Student: I have an 86-residue minibinder against the cell division protein ZapA from Thiothrix lacustris. How does it sit?

Target: MNPTINTPEMQAIQEYRAQSSLMFDLKELYALVNVCRLALANQGQDETDTTSAVLMLTATRLFDLCEQQEVREKALELAAYPHLAEEVQS

Starting binder: NKKKKKNKKKEKKSEKQKEEDKEEMEKNLKLLFKFMERRVKQEGEPDIIEYLRQSVRRLAEYSGFSPDQTERLIKFLAESYKKYKQ

Predicted starting complex, target first:
Amino acid sequence: MNPTINTPEMQAIQEYRAQSSLMFDLKELYALVNVCRLALANQGQDETDTTSAVLMLTATRLFDLCEQQEVREKALELAAYPHLAEEVQS
Amino acid sequence: NKKKKKNKKKEKKSEKQKEEDKEEMEKNLKLLFKFMERRVKQEGEPDIIEYLRQSVRRLAEYSGFSPDQTERLIKFLAESYKKYKQ
Repeated sequence: MNPTINTPEMQAIQEYRAQSSLMFDLKELYALVNVCRLALANQGQDETDTTSAVLMLTATRLFDLCEQQEVREKALELAAYPHLAEEVQS
Repeated sequence: NKKKKKNKKKEKKSEKQKEEDKEEMEKNLKLLFKFMERRVKQEGEPDIIEYLRQSVRRLAEYSGFSPDQTERLIKFLAESYKKYKQ
């Protein structure tokens, strides 16, 4: 059991931080996939061009996930830090 | 036409494509090492080189790299990281 605060504000901050950490992990993996793909292509793997294709598809899927999660991350940021939603006035 | 260019592109790289791949490689290496160093620093202990090895071996397991490809990638990334840290 987490003894810390259960206020809506602190929950929003914790959710934003978790989402931001996920985005960091996805971007790291995306970079790794790309460097491995390019390195294998440069090392002359004529017999296994399929590996480069699989890595390209993987990188494409990771890019799509990053875009999807950025939308979610922005929404969580605004919930965690309402002052960034600009001055919502009438 | 553009459709026939797709068939040629499958078997051949242009000189511009080779240069773009090199630039992409350098950009992604910098990003990879920056992200990995942040993770290692936050965790306070791991050997970056060992983290690279484990990351490549996990990717190889899912992607079907041969053991020889895996070891060459590990060597390449480890050497690249050492240059990055100079």

Tutor: Its second, third and fourth helices lie against a largely helical site. Binder leucines and phenylalanines cover nonpolar target residues such as L32, V35, C36 and L40, while binder E24 pairs with target R37, and binder R39 with target D25 and E28. All structures here, and all verdicts on binding, are computed rather than measured. This design is our baseline, against which we compare variants until one replaces it.

Student: Would you keep M25→L/F35→A/R39→K/R72→S or drop it? On the target, M25 touches V35, L38 and A39; F35 covers F24, K27 and E28; R39 pairs with D25 and E28; and R72 hydrogen-bonds to Q43.

Tutor: Either way; predicted binding barely shifts, so the baseline stays. L25 loses target A39, A35 retains only E28, K39 only D25, and S72 still bonds to Q43. The lost contacts may be dispensable, or offset by binder Q69's new bond to the target backbone.

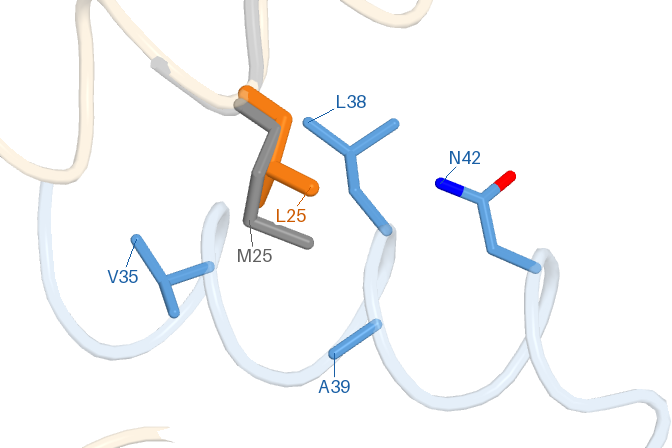
M25→L near target V35, L38 and A39, with the old side chain gray, the new one orange and the target blue. Each close-up shows one of several predicted models, with close polar atoms joined by dashes; the text counts only contacts that most of the models share.

Student: Is L32→I/L59→V/Q69→E/L73→M an upgrade or a downgrade? The leucines cover target L32, V33, C36, L40 and L55, and Q69 contacts target L40 and T48.

Tutor: A large predicted downgrade, with no reliable docking. Branching near the backbone may make isoleucine and valine fit poorly, but no substitution can be singled out.

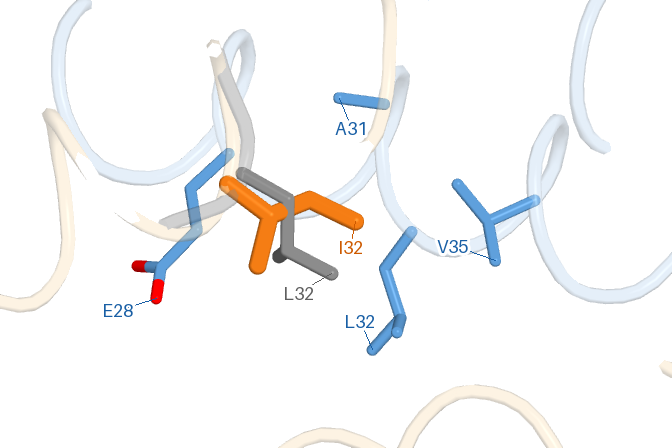
L32→I near target A31, L32 and V35.

Student: How does binding shift, if at all, with M36→H/Y51→R/S55→W/V56→W? M36 and Y51 contact target E28, while S55 and V56 graze target L32.

Tutor: Sharply downward, in the prediction. R51 pairs with target D25 and E28, and the tryptophans reach target L29 and C36. But binder L59 loses C36, suggesting that the bulky rings disturb existing packing.

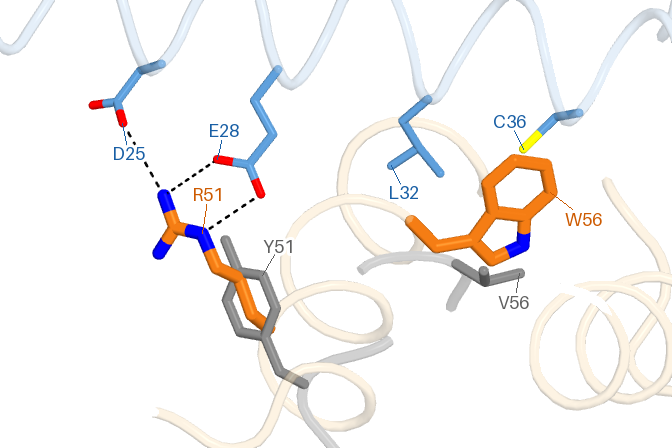
Y51→R and V56→W near target D25, E28, L32 and C36.

Student: Keep or drop M25→L/N28→D/M36→F/F65→Y? M25 touches target V35, L38 and A39, N28 touches N34, M36 touches E28, and F65 covers L40, T51 and L55.

Tutor: Drop it; predicted binding suffers badly. D28 hydrogen-bonds to target N34, and both rings retain their predecessors' partners, so the contacts don't explain the fall.

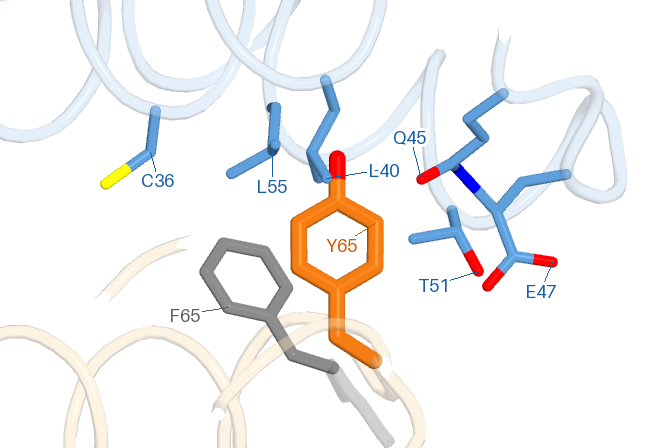
F65→Y near target L40, T51 and L55.

Student: Is L29→I/L31→M/S55→A/L73→Q an upgrade? L29 rests on target V35, L31 and S55 brush A31 and L32 respectively, and L73 covers C36 and L40.

Tutor: A predicted downgrade. The partners change little, but Q73 puts a polar amide against a nonpolar patch, plausibly shedding water without gaining a hydrogen bond.

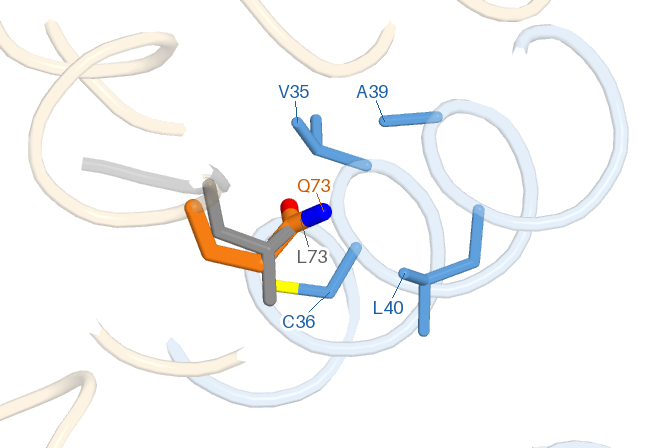
L73→Q near target C36 and L40.

Student: Does binding shift with M25→K/F35→L/V40→E/R57→Q? M25 covers target V35, L38 and A39, F35 covers F24, K27 and E28, and the others make no lasting contact.

Tutor: Not appreciably, as modelled, so the baseline stands. K25 retains only target L38, while L35 preserves all the ring's partners. Both positions appear to have some latitude.

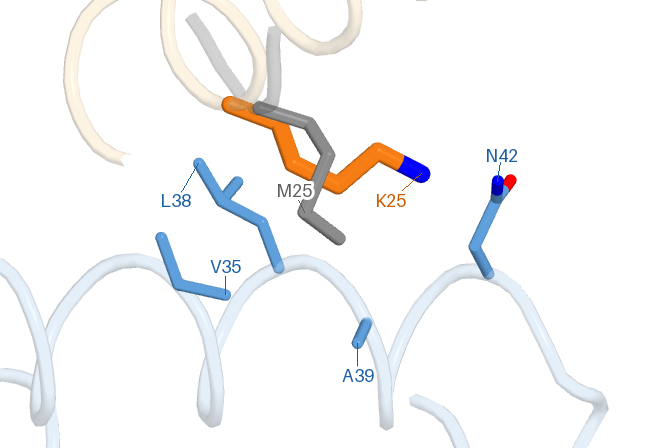
M25→K near target V35, L38 and A39.

Student: Would you keep N28→D/F35→L? N28 rests on target N34, and F35 on target F24, K27 and E28.

Tutor: Keep it; predicted binding improves, making this the baseline. D28 hydrogen-bonds to target Y30 and N34, L35 retains its partners, and binder E24 also bonds to N34. That polar network may help, though each substitution has appeared in other combinations without a gain.

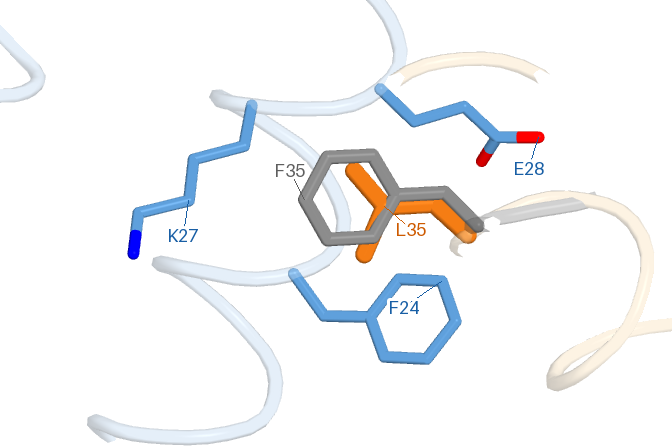
F35→L near target F24, K27 and E28.

Student: Upgrade or downgrade for Y51→W/L59→G? Y51 hydrogen-bonds to target E28, and L59 now covers target L32, V33 and C36.

Tutor: A severe predicted downgrade, leaving the binding arrangement uncertain. Glycine removes a central side chain and tends to destabilize helices, while tryptophan lacks tyrosine's hydroxyl. Either could matter.

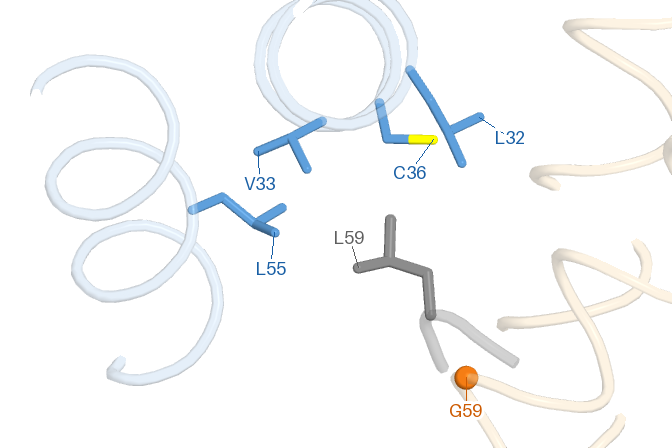
L59→G, overlaid on the earlier design's pose, near target L32, V33, C36 and L55.

Student: How does binding shift with K3→R/N7→Y/M25→L/S63→F? K3 and N7 have no steady partners, M25 covers target V35, L38 and A39, and S63 grazes target T51 and L55.

Tutor: Upward, in the prediction, and this becomes the baseline. F63 spreads across target V33, V54, L55 and T58, L25 loses A39, and R3 and Y7 remain unengaged. Covering that largely nonpolar patch is the likeliest reason, though S63→F isn't tested alone.

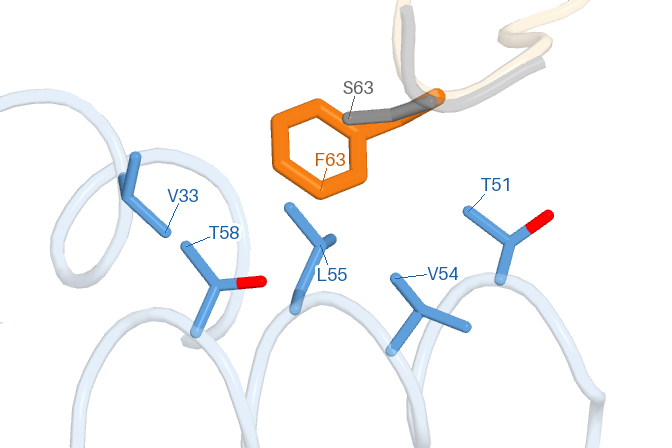
S63→F near target V33, V54, L55 and T58.

Student: Keep or drop K13→R/L35→K/F63→H/F65→L? K13 now pairs with target E47, L35 covers F24, K27 and E28, and the phenylalanines span the patch from V33 and L40 to T58.

Tutor: Drop it; predicted binding suffers. R13 trades its salt bridge for a backbone bond, and K35 keeps its partners. H63 bonds to target T58 but loses V33, and L65 retains only T51. Reduced nonpolar coverage probably contributes.

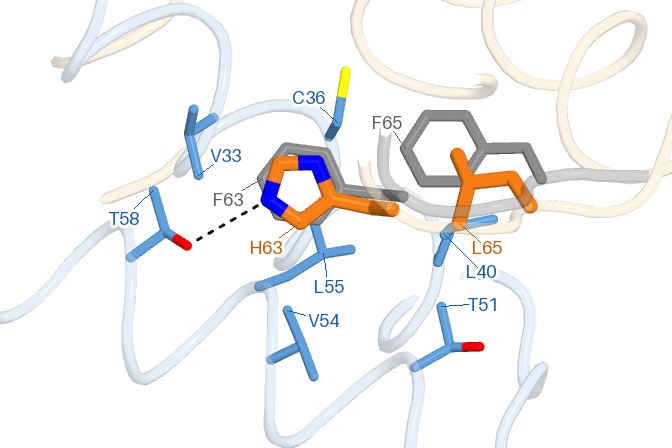
F63→H and F65→L near target V33, L40, T51, L55 and T58.

Student: Is D28→N/F63→S/F65→L/R72→F an upgrade or a downgrade? D28 bonds to target Y30 and N34, the phenylalanines cover the patch around L55, and R72 now grazes Q43.

Tutor: A predicted downgrade. N28 loses both hydrogen bonds, and S63 and L65 only skim the target. F72 gains packing on target A39, L40 and Q43, apparently too little to compensate.

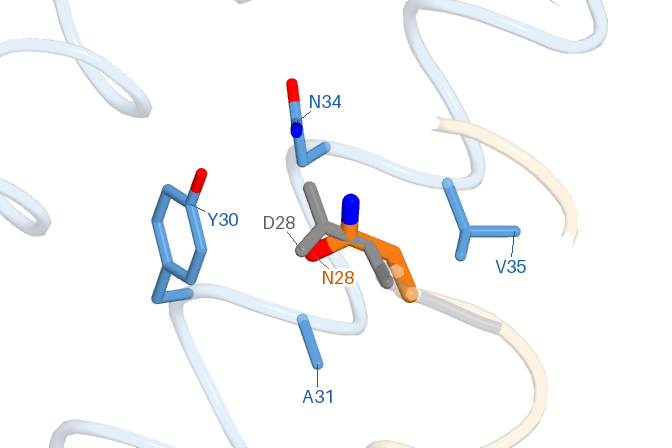
D28→N near target Y30 and N34.

Student: Which way does binding move with L25→D/L29→F/L35→F/F65→I? L25 and L29 share target V35, L25 also touches L38, L35 covers F24, K27 and E28, and F65 covers L40, T51 and L55.

Tutor: Far downward, as computed. F29 adds target L38 and F35 keeps its partners, but D25 loses V35 and I65 retains only T51. A carboxylate against L38 and thinner packing at binder position 65 are plausible costs.

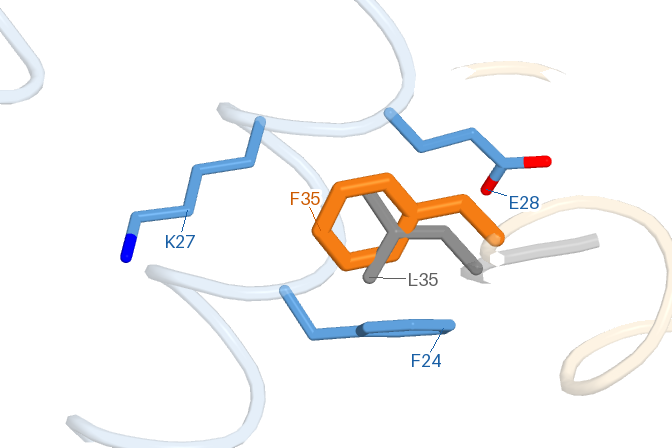
L35→F near target F24, K27 and E28.

Student: Would you keep E24→M/L32→F/S55→I/L59→Y? E24 engages target N34, R37 and L38, while the others surround target L32, with the leucines also reaching A31, V33 and C36.

Tutor: Drop it; predicted binding suffers greatly, and no dependable pose emerges. Larger side chains may overcrowd the center, and methionine cannot form E24's salt bridge.

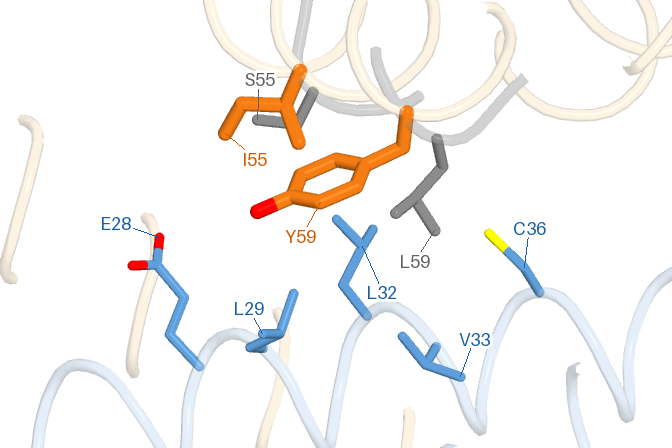
L59→Y and S55→I, overlaid on the earlier design's pose, near target L32, V33 and C36.

Student: Upgrade or downgrade for D28→A/L32→Y/Q42→N/V56→S? D28 bonds to target Y30 and N34, L32 rests on target A31 and L32, and Q42 and V56 brush F24 and L32 respectively.

Tutor: A large predicted downgrade. A28 touches only target V35, and binder E24 also loses its bond to N34. Y32 keeps its partners but may be too bulky, so both polar and steric costs are possible.

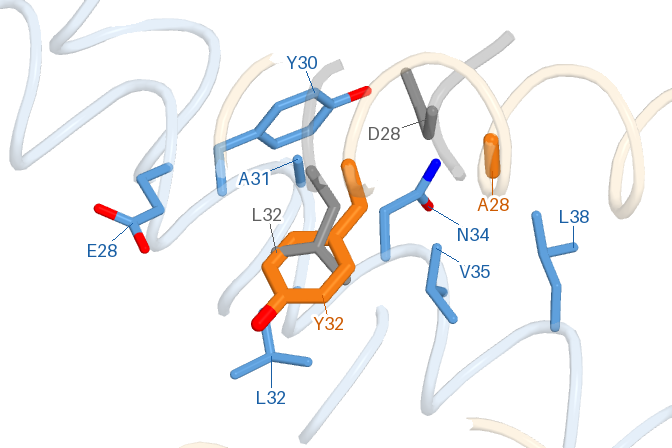
L32→Y and D28→A near target Y30, A31, L32 and N34.

Student: Does binding shift with D21→N/L35→H/V56→I/L73→W? D21 touches target L38 and lies near acidic E47, L35 covers F24, K27 and E28, V56 grazes L32, and L73 covers C36 and L40.

Tutor: Predicted binding goes down. N21 removes a like-charge pairing and W73 extends to target T51 and L55, yet binder D28 loses target Y30 and binder L59 loses C36. The added bulk may displace useful contacts.

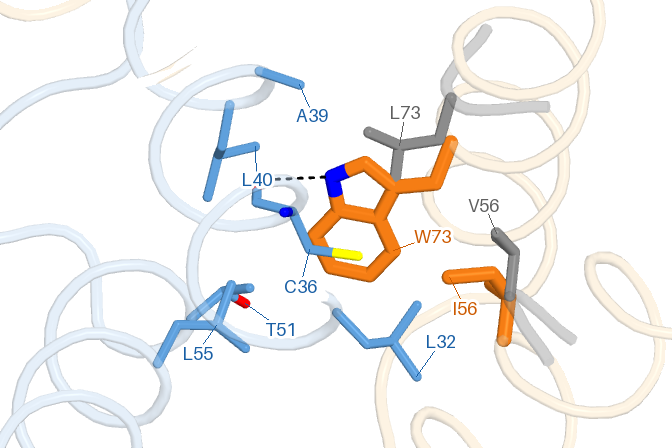
L73→W and V56→I near target L32, C36, L40, T51 and L55.

Student: Keep or drop D28→F/L35→D? D28 bonds to target Y30 and N34, and L35 lies across target F24, K27 and E28.

Tutor: Drop it; predicted binding weakens. F28 lies against target Y30, N34 and L38 without those hydrogen bonds. D35 loses F24 and K27 and sits beside E28, where the negative charges probably repel.

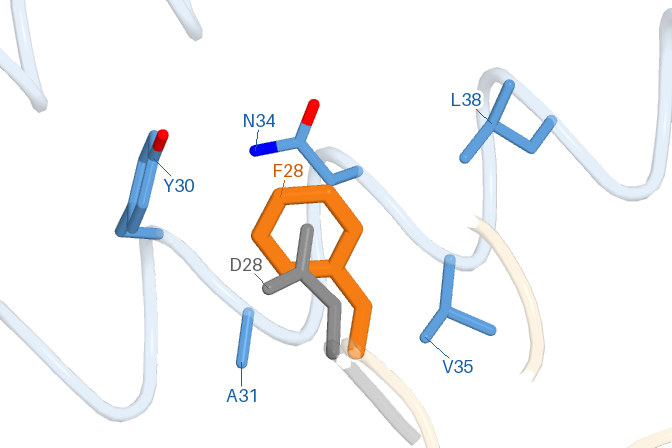
D28→F near target Y30, N34 and L38.

Student: Is L31→Y/R38→D/S55→N/F63→Y an upgrade? L31 touches target A31, R38 touches F24, S55 grazes L32, and F63 covers V33, V54, L55 and T58.

Tutor: A steep predicted downgrade. Y63 bonds to target T58 but loses V33, and binder D28 loses target Y30. D38 also brings negative charge toward an acidic region. Blame could fall on any of these.

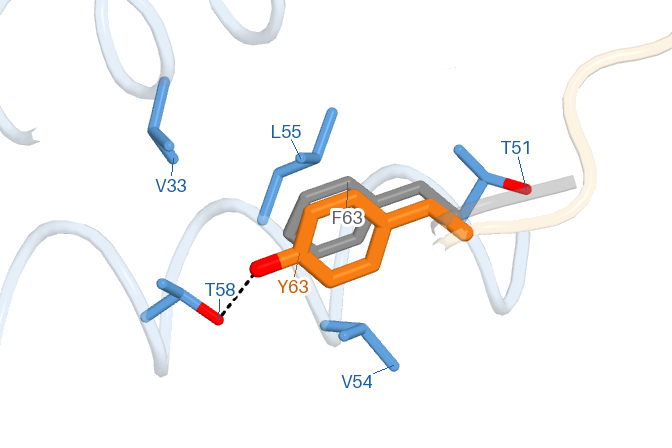
F63→Y near target V33, V54, L55 and T58.

Student: How does binding shift with L29→M/R38→I/R39→L/L77→F? L29 and, faintly, L77 touch target V35, both arginines touch F24, and R39 pairs with D25 and E28.

Tutor: Strongly downward, by prediction. F77 gains target L32, V35 and C36, but L39 forms no salt bridges, and binder F63 and F65 lose target V33 and L40 respectively. Leaving the target's acids without their positive partner probably hurts.

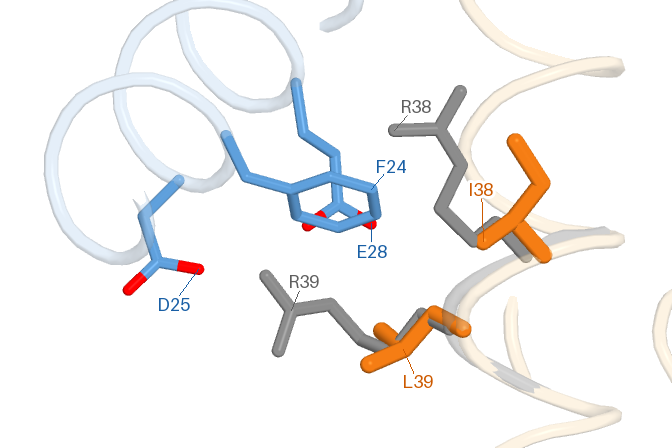
R39→L and R38→I near target F24, D25 and E28.

Student: Would you keep S55→G/F63→A/Q69→R/F76→V? S55 grazes target L32, F63 covers V33, V54, L55 and T58, Q69 contacts L40 and Q45, and F76 rests on A39.

Tutor: Drop it; predicted binding suffers. R69 pairs with target D49, but A63 retains only V54 and V76 leaves A39. The salt bridge seemingly cannot repay the lost packing.

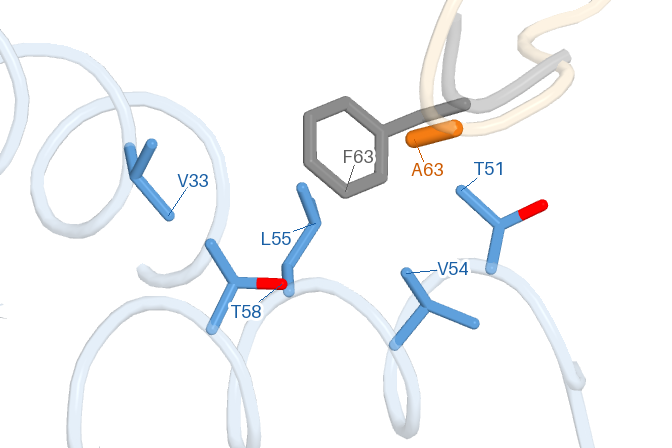
F63→A near target V33, V54, L55 and T58.

Student: Which design comes out best overall?

Tutor: The one carrying K3→R/N7→Y/M25→L/N28→D/F35→L/S63→F. It is predicted to bind far better than the start, with a confidently modelled interface.

Final binder: NKRKKKYKKKEKKSEKQKEEDKEELEKDLKLLFKLMERRVKQEGEPDIIEYLRQSVRRLAEYFGFSPDQTERLIKFLAESYKKYKQ

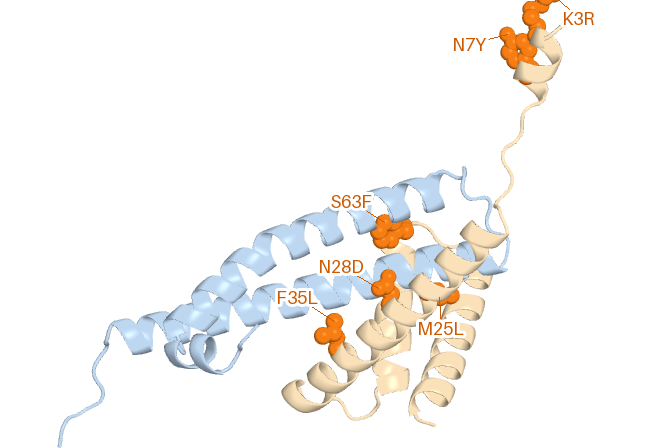
The whole final complex, with the target pale blue, the binder pale orange and side chains differing from the start as orange spheres.

Student: What does this target want from a binder?

Tutor: Since substitutions come in groups, individual preferences are inferences. The predictions favor binder leucines at 32, 59 and 73 over the target's nonpolar stretch from A31 to L40, and phenylalanines at 63 and 65 over the patch around target L55. Around these, they favor binder D28 and E24 engaging target Y30, N34 and R37, a positive residue at 39 facing target D25 and E28, and Y51 bonding to E28. Binder positions 25 and 35 look more forgiving, with leucine suiting both, though variants with aspartate at either fare worse.

They weigh against crowding the center with large rings, shrinking the phenylalanines at 63 and 65 or making them more polar, and giving up the charged contacts for extra nonpolar surface.